# Fitting a nanobody to a Paenibacillus flagellar protein

The target, a flagellar protein from Paenibacillus: MTLCNCERCGQLFITKFEKRCKACSQLQLNESHKVKDFVRNHPHATLIEVYHQTGVSLKTIKELMRA

The starting nanobody: AVQLQASGGGFVQPGGSLRLSCAASGFTFSSYNMGWFRQAPGKEREFVSAINANLGLTYYADSVKGRFTISRDNSKNTVYLQMNSLRAEDTATYYCARRKEDATDVFPREPDYDVWGQGTQVTVSS

Modelled complex:
Amino acid sequence: MTLCNCERCGQLFITKFEKRCKACSQLQLNESHKVKDFVRNHPHATLIEVYHQTGVSLKTIKELMRA
Amino acid sequence: AVQLQASGGGFVQPGGSLRLSCAASGFTFSSYNMGWFRQAPGKEREFVSAINANLGLTYYADSVKGRFTISRDNSKNTVYLQMNSLRAEDTATYYCARRKEDATDVFPREPDYDVWGQGTQVTVSS
């Protein structure tokens, strides 16, 4: 167990393996849900449309779509 | 070496079912989007189905929607295509393919795929 900075918000937290604190991990799950739900219903949407409709950053959208 | 091995093809009557398998090796399978394409003699290769790694989203060509189901089992490094209600026009060589890591378009496109299996023949005939 070591003291680490959250890669997303910078907050210090104690972890063995995690890169993100609990709050930022939950935010990522929520963002994944929003993107998945929108794309399921709009599979031909552009990345810009996904961004505008979900409010999730383009960086995060690209990571989710890239694999 | 990066390899994809497709199997499960065969002869089937119209209305029948087949399940294709594509075993992957030489890369971190769970991290890659995967797809199925098909090519009938004298025709261009066409998209059939795809599955996203991170979100689990599935995509289908209109011609197969409701009849085909793509799935993956990351513990077996395998992607599947369950084909139901088969028709004569489904006769083709079926190829599995791995999508490039840097491809980020929402709907998958054939130029995005960089590794291809050898194919498995599906023949639907009465």
């Amino acid at each position: 167990m070591t003291l680490c900075n959250c890669e997303r918000c910078g907050q210090l937290f104690i972890t063995k393996f995690e890169k993100r604190c609990k709050a930022c991990s939950q935010l990522q799950l929520n963002e994944s849900h929003k993107v998945k739900d929108f794309v399921r219903n709009h599979p031909h949407a552009t990345l810009i449309e996904v961004y505008h409709q979900t409010g999730v950053s383009l960086k995060t959208i690209k990571e989710l779509m890239r694999a | 070496a990066v390899q994809l091995q497709a199997s499960g093809g065969g002869f089937v009557q119209p209305g029948g079912s087949l399940r294709l398998s594509c075993a992957a090796s030489g890369f971190t399978f769970s991290s890659y989007n995967m797809g199925w394409f098909r090519q009938a003699p004298g025709k261009e290769r066409e998209f059939v189905s795809a599955i996203n790694a991170n979100l689990g989203l599935t995509y289908y060509a209109d011609s197969v929607k409701g009849r085909f189901t793509i799935s993956r089992d990351n513990s077996k490094n395998t992607v599947y295509l369950q084909m139901n209600s088969l028709r004569a026009e489904d006769t083709a060589t079926y190829y599995c393919a791995r999508r490039k890591e840097d491809a980020t378009d929402v709907f998958p496109r054939e130029p995005d795929y960089d590794v291809w299996g050898q194919g498995t023949q599906v023949t639907v005939s009465s």

Residues are numbered sequentially along each chain, not by an antibody scheme. Every structure here is modeled, and every verdict on binding is predicted from that modeled interface rather than measured.

The site combines helical target residues, including K36, V39, L64 and M65, with a loop around P43 and the chain's last residues, R66 and A67. Of the nanobody's three binding loops, CDR1 reaches target M65, CDR2 lies mainly against the helices, and CDR3 stretches from target P43 to R66. All mutations are in the nanobody, and the starting design is the first running best.

## The P43 loop and the backbone around M65

Q: Binder F107 in CDR3 rests against target P43 and H44. What does F107N do?

A: It is expected to reduce affinity sharply. The design has no reliable pose, but a small polar amide probably cannot replace a broad ring lying against proline and histidine.

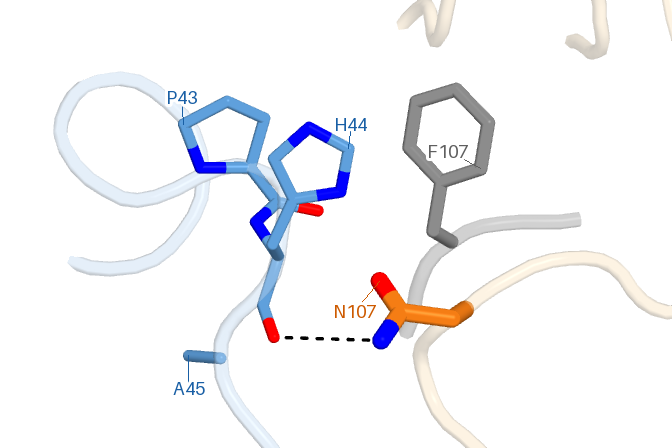
F107N beside target P43, H44 and A45, with the old side chain gray, the new one orange and target residues blue. These views use one predicted model apiece and draw its polar contacts as dashes; the text goes by what most predictions agree on, which may be fewer bonds.

Q: Binder N33 in CDR1 hydrogen-bonds to the backbone of target M65. How does N33E fare?

A: Expected affinity falls steeply, and the binder's placement is uncertain. Asparagine can donate a hydrogen bond to a backbone carbonyl while charged glutamate cannot, which may explain the loss.

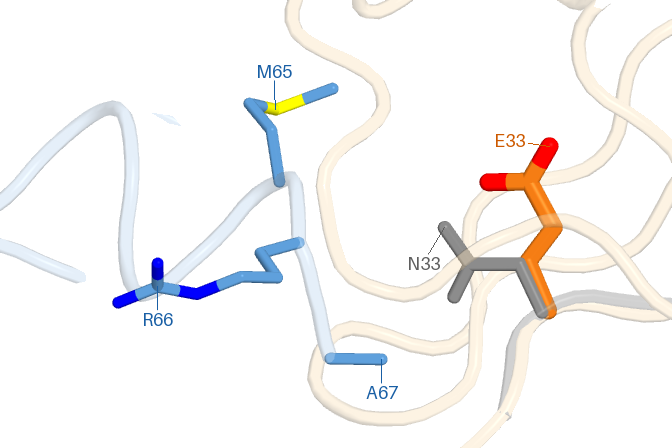
N33E, overlaid on the earlier pose, near target M65, R66 and A67.

Q: Binder N54 in CDR2 hydrogen-bonds to the target backbone at E63 and A67 and touches L64 and A67. What about N54G?

A: This is expected to reduce affinity greatly, with no dependable pose. Glycine offers no side chain for packing and may loosen the loop.

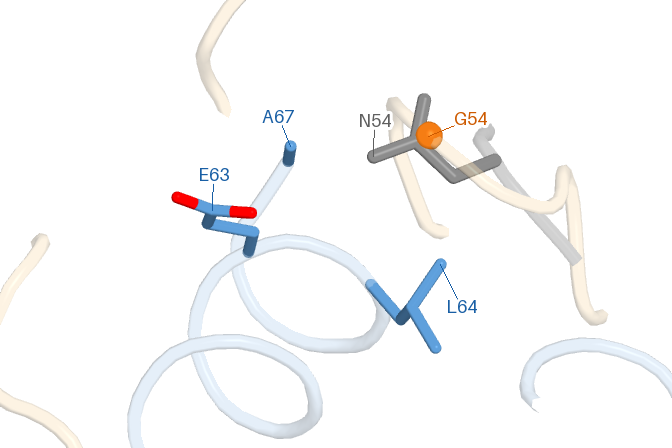
N54G with target E63, L64 and A67.

Q: Binder A103 grazes target M65 and R66, V106 nestles among target V39, P43, A45 and M65, and F107 meets target P43 and H44. What follows from A103S, V106P and F107W?

A: The combination is expected to reduce affinity, and its contacts are uncertain. Proline might distort CDR3, though its effect is not isolated.

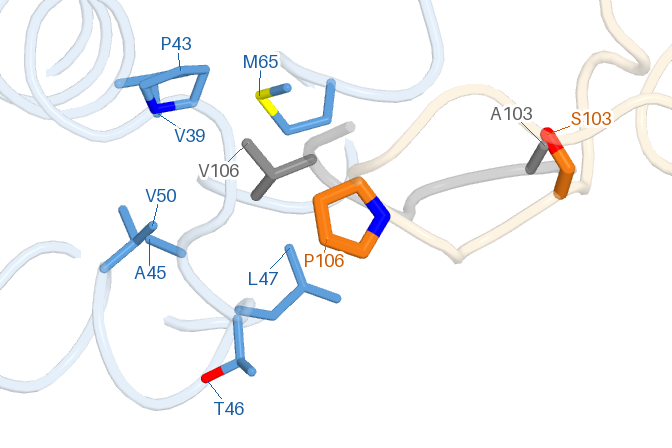
V106P and A103S, overlaid on the earlier pose, near target V39, P43, A45 and M65.

Q: Suppose A103S and F107W come instead with N54V, replacing the amide that bonds to target E63 and A67. What then?

A: This design is expected to enhance affinity and becomes the running best, carrying all three mutations forward. V54 packs against target L64 and R66, S103 brushes target L47 and A67, and W107 covers target P43 and H44, adding a backbone-to-backbone hydrogen bond with P43.

Elsewhere, target R66 gains a hydrogen bond from binder S31's backbone and a salt bridge with binder E101, while binder T104 pairs backbones with target L47. Binder L57 loses target R40, and binder Y59 loses its packing on target V39 and P43. Nonpolar packing and backbone pairing plausibly outweigh those losses, but no single mutation can take the credit.

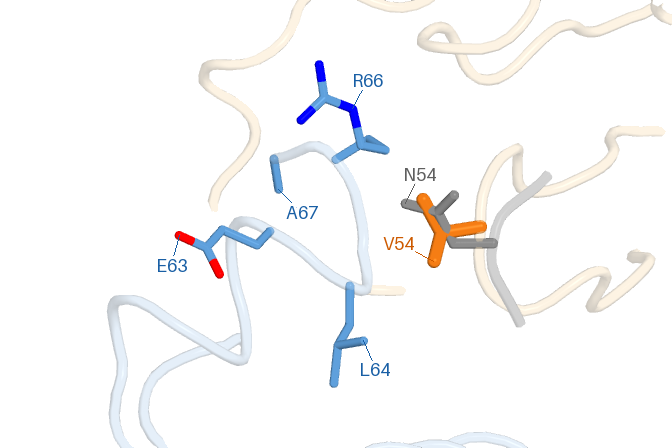
N54V among target E63, L64, R66 and A67.

## CDR3 between target T46 and A67

Q: Binder L57 lies against target K36 and V39, D102 skims target A67, and D105 skims target A45, T46 and L47. What do L57E, D102E and D105L do?

A: Together they are expected to reduce affinity substantially, and no trustworthy pose emerges. Putting a charge beside nonpolar target V39 is one possible cause.

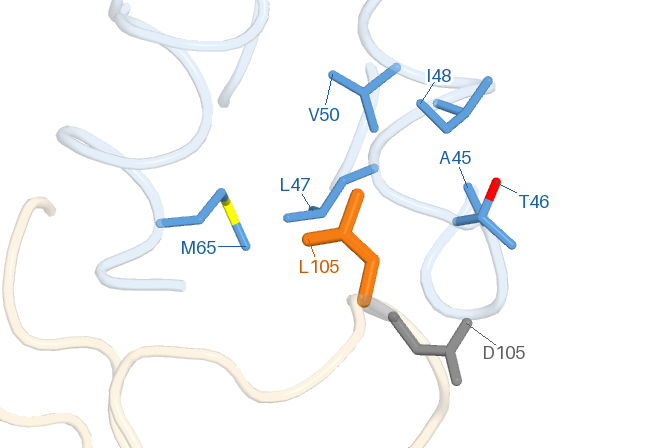
D105L, overlaid on the earlier pose, near target A45, T46 and L47.

Q: What if D105S alone changes that light contact with target A45, T46 and L47?

A: Reduced affinity is expected. S105 still grazes target A45 and L47, so the contacts offer little explanation.

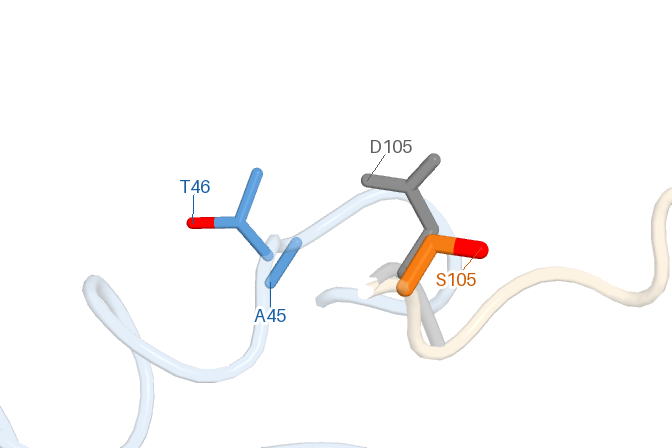
D105S beside target A45 and T46.

Q: Binder S103 only just reaches target L47 and A67. How does S103Y compare?

A: It is expected to enhance affinity, and Y103 joins the running best. The tyrosine packs against target M65 and A67 and hydrogen-bonds to the M65 backbone, while binder L57 regains target R40. The long, hydroxyl-tipped side chain seems to span a gap that serine leaves open.

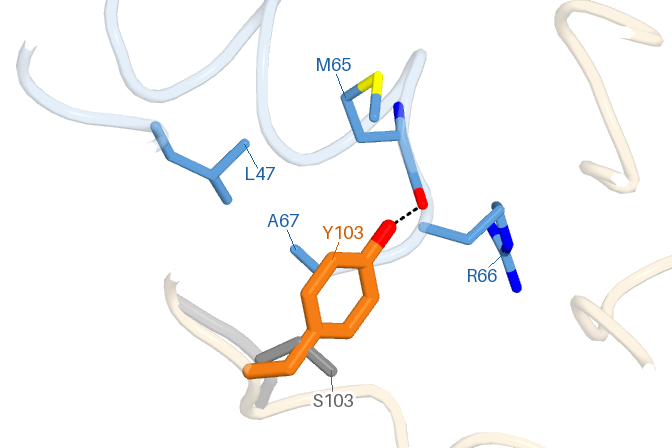
S103Y with target L47, M65, R66 and A67.

Q: Binder V54 now touches target L64, Y103 bonds to target M65, and D105 grazes target A45 and T46. What comes of V54T, Y103F and D105Y?

A: A large reduction in affinity is expected. T54 keeps target L64, Y105 meets target T46, and F103 packs against target L47, M65 and A67 without the hydrogen bond. Binder N52 gains a bond to the target M65 backbone, and binder L57 loses target R40. The missing hydroxyl may matter, but so may either other mutation.

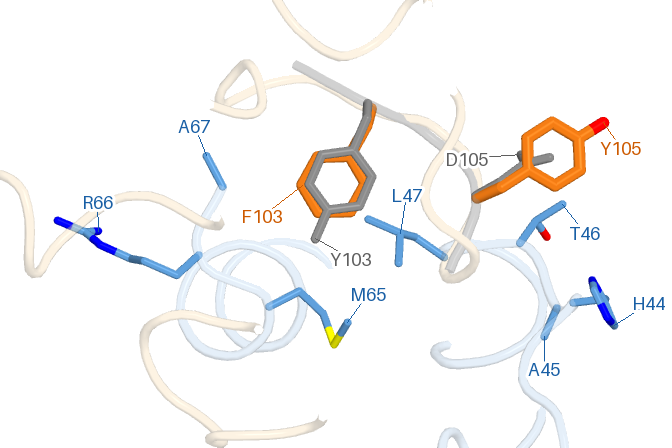
Y103F and D105Y near target T46, L47, M65 and A67.

## Target R66 and the helical face

Q: Binder E101 forms a salt bridge with target R66. What is the effect of E101P?

A: Predicted affinity is essentially unchanged, and the running best keeps E101. P101 only brushes target R66 and A67, and binder S31 also loses its bond to R66. Both links appear dispensable, perhaps because water competes for them.

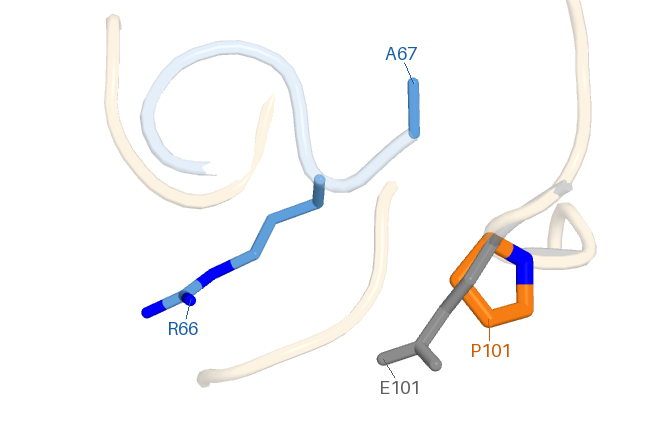
E101P beside target R66 and A67.

Q: Binder L55 packs against target K36 and L64, its backbone bonding to K36. K100 grazes target R66, and W107 covers target P43 and H44. What about L55Q, K100W and W107A?

A: This design is expected to reduce affinity severely. Its pose is unresolved, though giving up two large nonpolar contacts is a plausible cause.

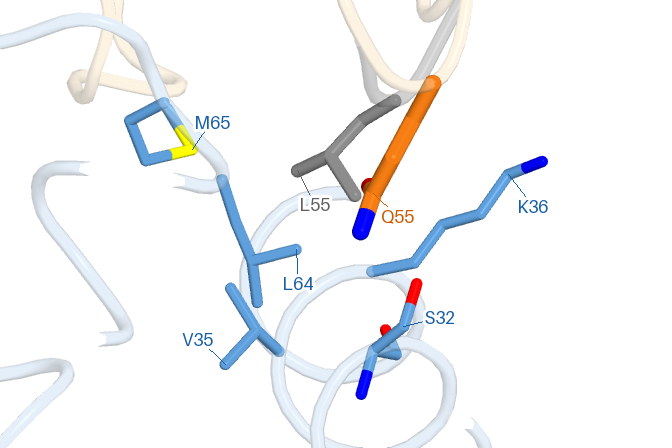
L55Q, overlaid on the earlier pose, near target V35, K36 and L64.

Q: Binder S31 bonds through its backbone to target R66, Y59 skims target V39 and M65, and Y103 sits against target M65 and A67. How do S31T, Y59V and Y103K fare?

A: They are expected to reduce affinity by a wide margin, leaving no credible pose. Flexible, charged lysine may be a poor substitute for the ring, although the other mutations could contribute.

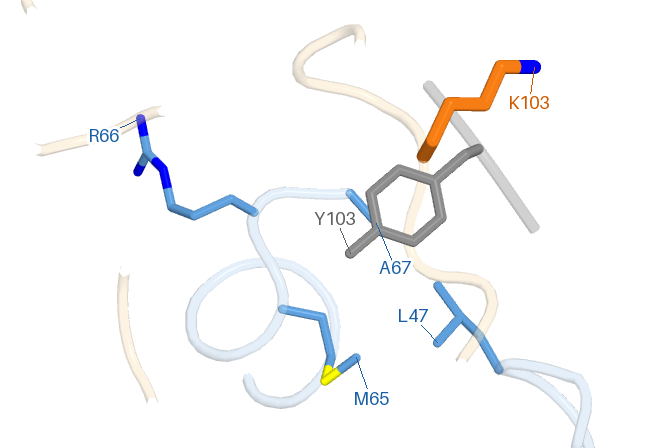
Y103K, overlaid on the earlier pose, near target L47, M65 and A67.

Q: Binder S31 and E101 both engage target R66, while W107 lies on target P43 and H44. What happens with S31W, E101W and W107N?

A: Expected affinity drops heavily, and the binder cannot be placed with confidence. Asparagine at 107 is already unfavorable alone in the starting design, and two tryptophans might crowd target R66.

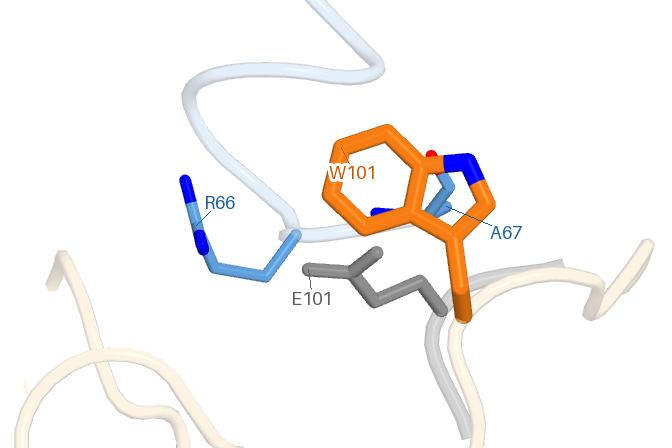
E101W, overlaid on the earlier pose, beside target R66 and A67.

## Target M65 and its surroundings

Q: Binder Y103 packs against target M65 and A67 and bonds to the M65 backbone. What does Y103N do?

A: The mutation is expected to reduce affinity. N103 makes only glancing contact with target L47 and A67. It can donate a hydrogen bond but is probably too short to make this one.

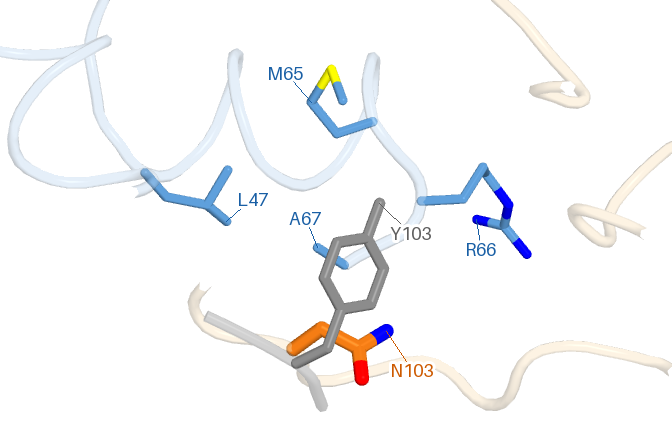
Y103N with target L47, M65, R66 and A67.

Q: And Y103A, replacing the same tyrosine against target M65 and A67?

A: Again, reduced affinity is expected. A103 scarcely reaches target L47 and A67, and binder L57 loses target R40. Serine, asparagine and alanine all trail tyrosine, suggesting that reach matters here.

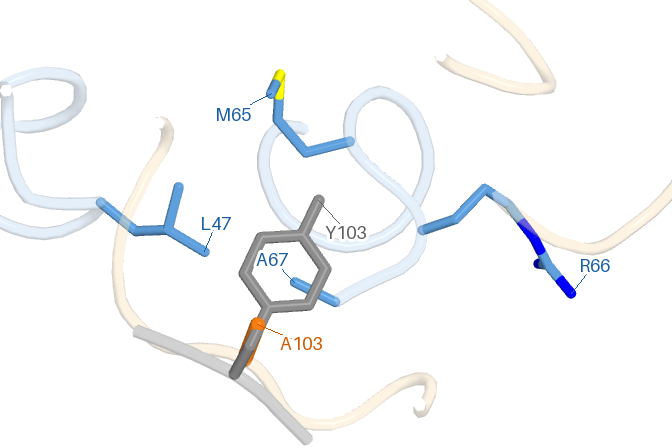
Y103A with target L47, M65, R66 and A67.

Q: Binder Y59 in CDR2 lightly touches target V39 and M65. How does Y59L compare?

A: Leucine is expected to reduce affinity. It grazes target P43, while binder L57 loses its packing against target K36. The tyrosine may help by positioning its neighbors.

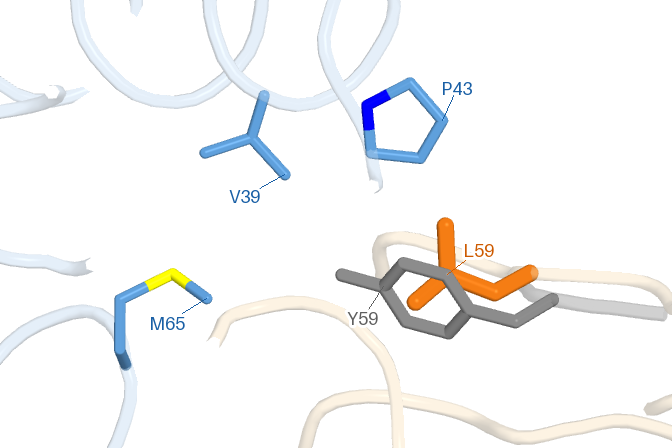
Y59L near target V39, P43 and M65.

Q: Binder V54 and L55 share target L64, L55 also holds target K36, and Y59 skims target V39 and M65. What results from V54Y, L55G and Y59K?

A: The set is expected to reduce affinity drastically, with no reliable pose. Adding bulk at 54, removing it at 55 and charging 59 may together spoil CDR2's fit against the helices.

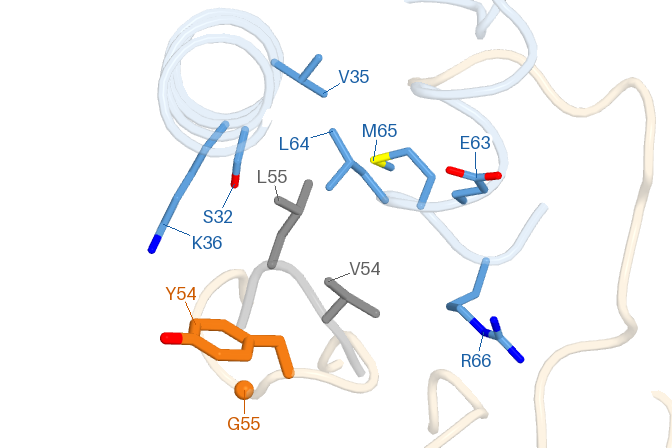
V54Y and L55G, overlaid on the earlier pose, near target K36, E63 and L64.

Q: Binder K100 in CDR3 sits at the edge of target R66. What does the charge reversal K100E do?

A: Affinity is expected to stay about level, so the running best keeps K100. E100 also only brushes target R66, probably too loosely for opposite charges to help.

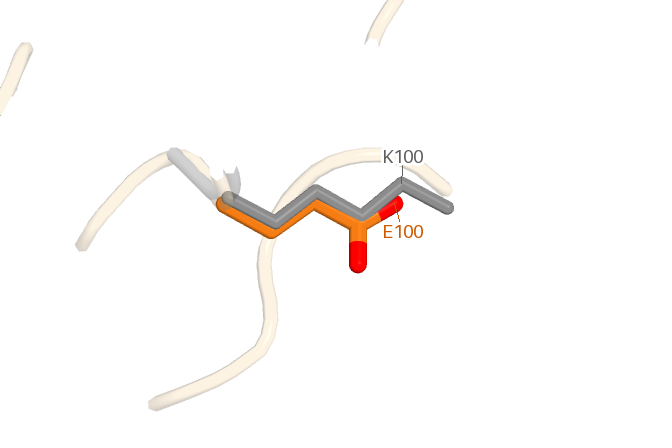
K100E, with no target residue close enough to be drawn.

## The whole interface

The best design overall carries N54V, A103Y (by way of serine) and F107W. It is expected to enhance affinity greatly over the start, and its modeled interface is moderately confident.

Its sequence: AVQLQASGGGFVQPGGSLRLSCAASGFTFSSYNMGWFRQAPGKEREFVSAINAVLGLTYYADSVKGRFTISRDNSKNTVYLQMNSLRAEDTATYYCARRKEDYTDVWPREPDYDVWGQGTQVTVSS

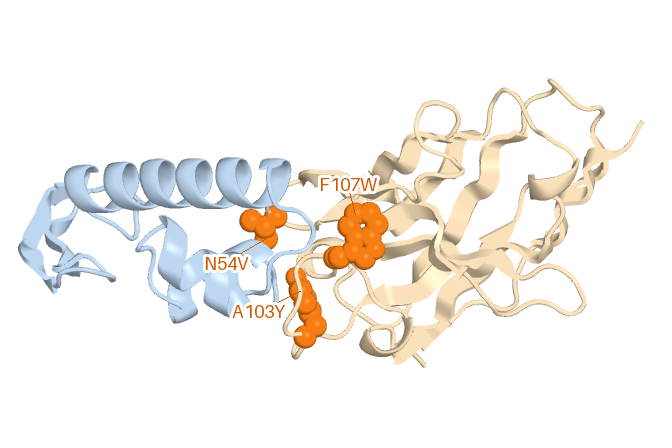
The final complex, with the target pale blue, the binder pale orange and side chains that differ from the start as orange spheres.

The predictions favor a binder that covers this target's nonpolar patches and hydrogen-bonds to its exposed backbone. In CDR3, that means tyrosine at 103 reaching target M65, the clearest single gain, and an aromatic ring at 107 over target P43 and H44. Between them, binder T104 and V106 pair backbones with target L47 and A45, and the valine adds nonpolar packing. Position 33 seems to need a hydrogen-bond donor such as asparagine, while the favored CDR2 presents aliphatic V54, L55 and L57 to the helices.

The predictions disfavor glutamate at 33, glycine at 54, and small side chains at 103 or 107. They also favor keeping binder Y59 and D105 despite their faint contacts, whereas charge pairing with target R66 from positions 100 and 101 appears optional.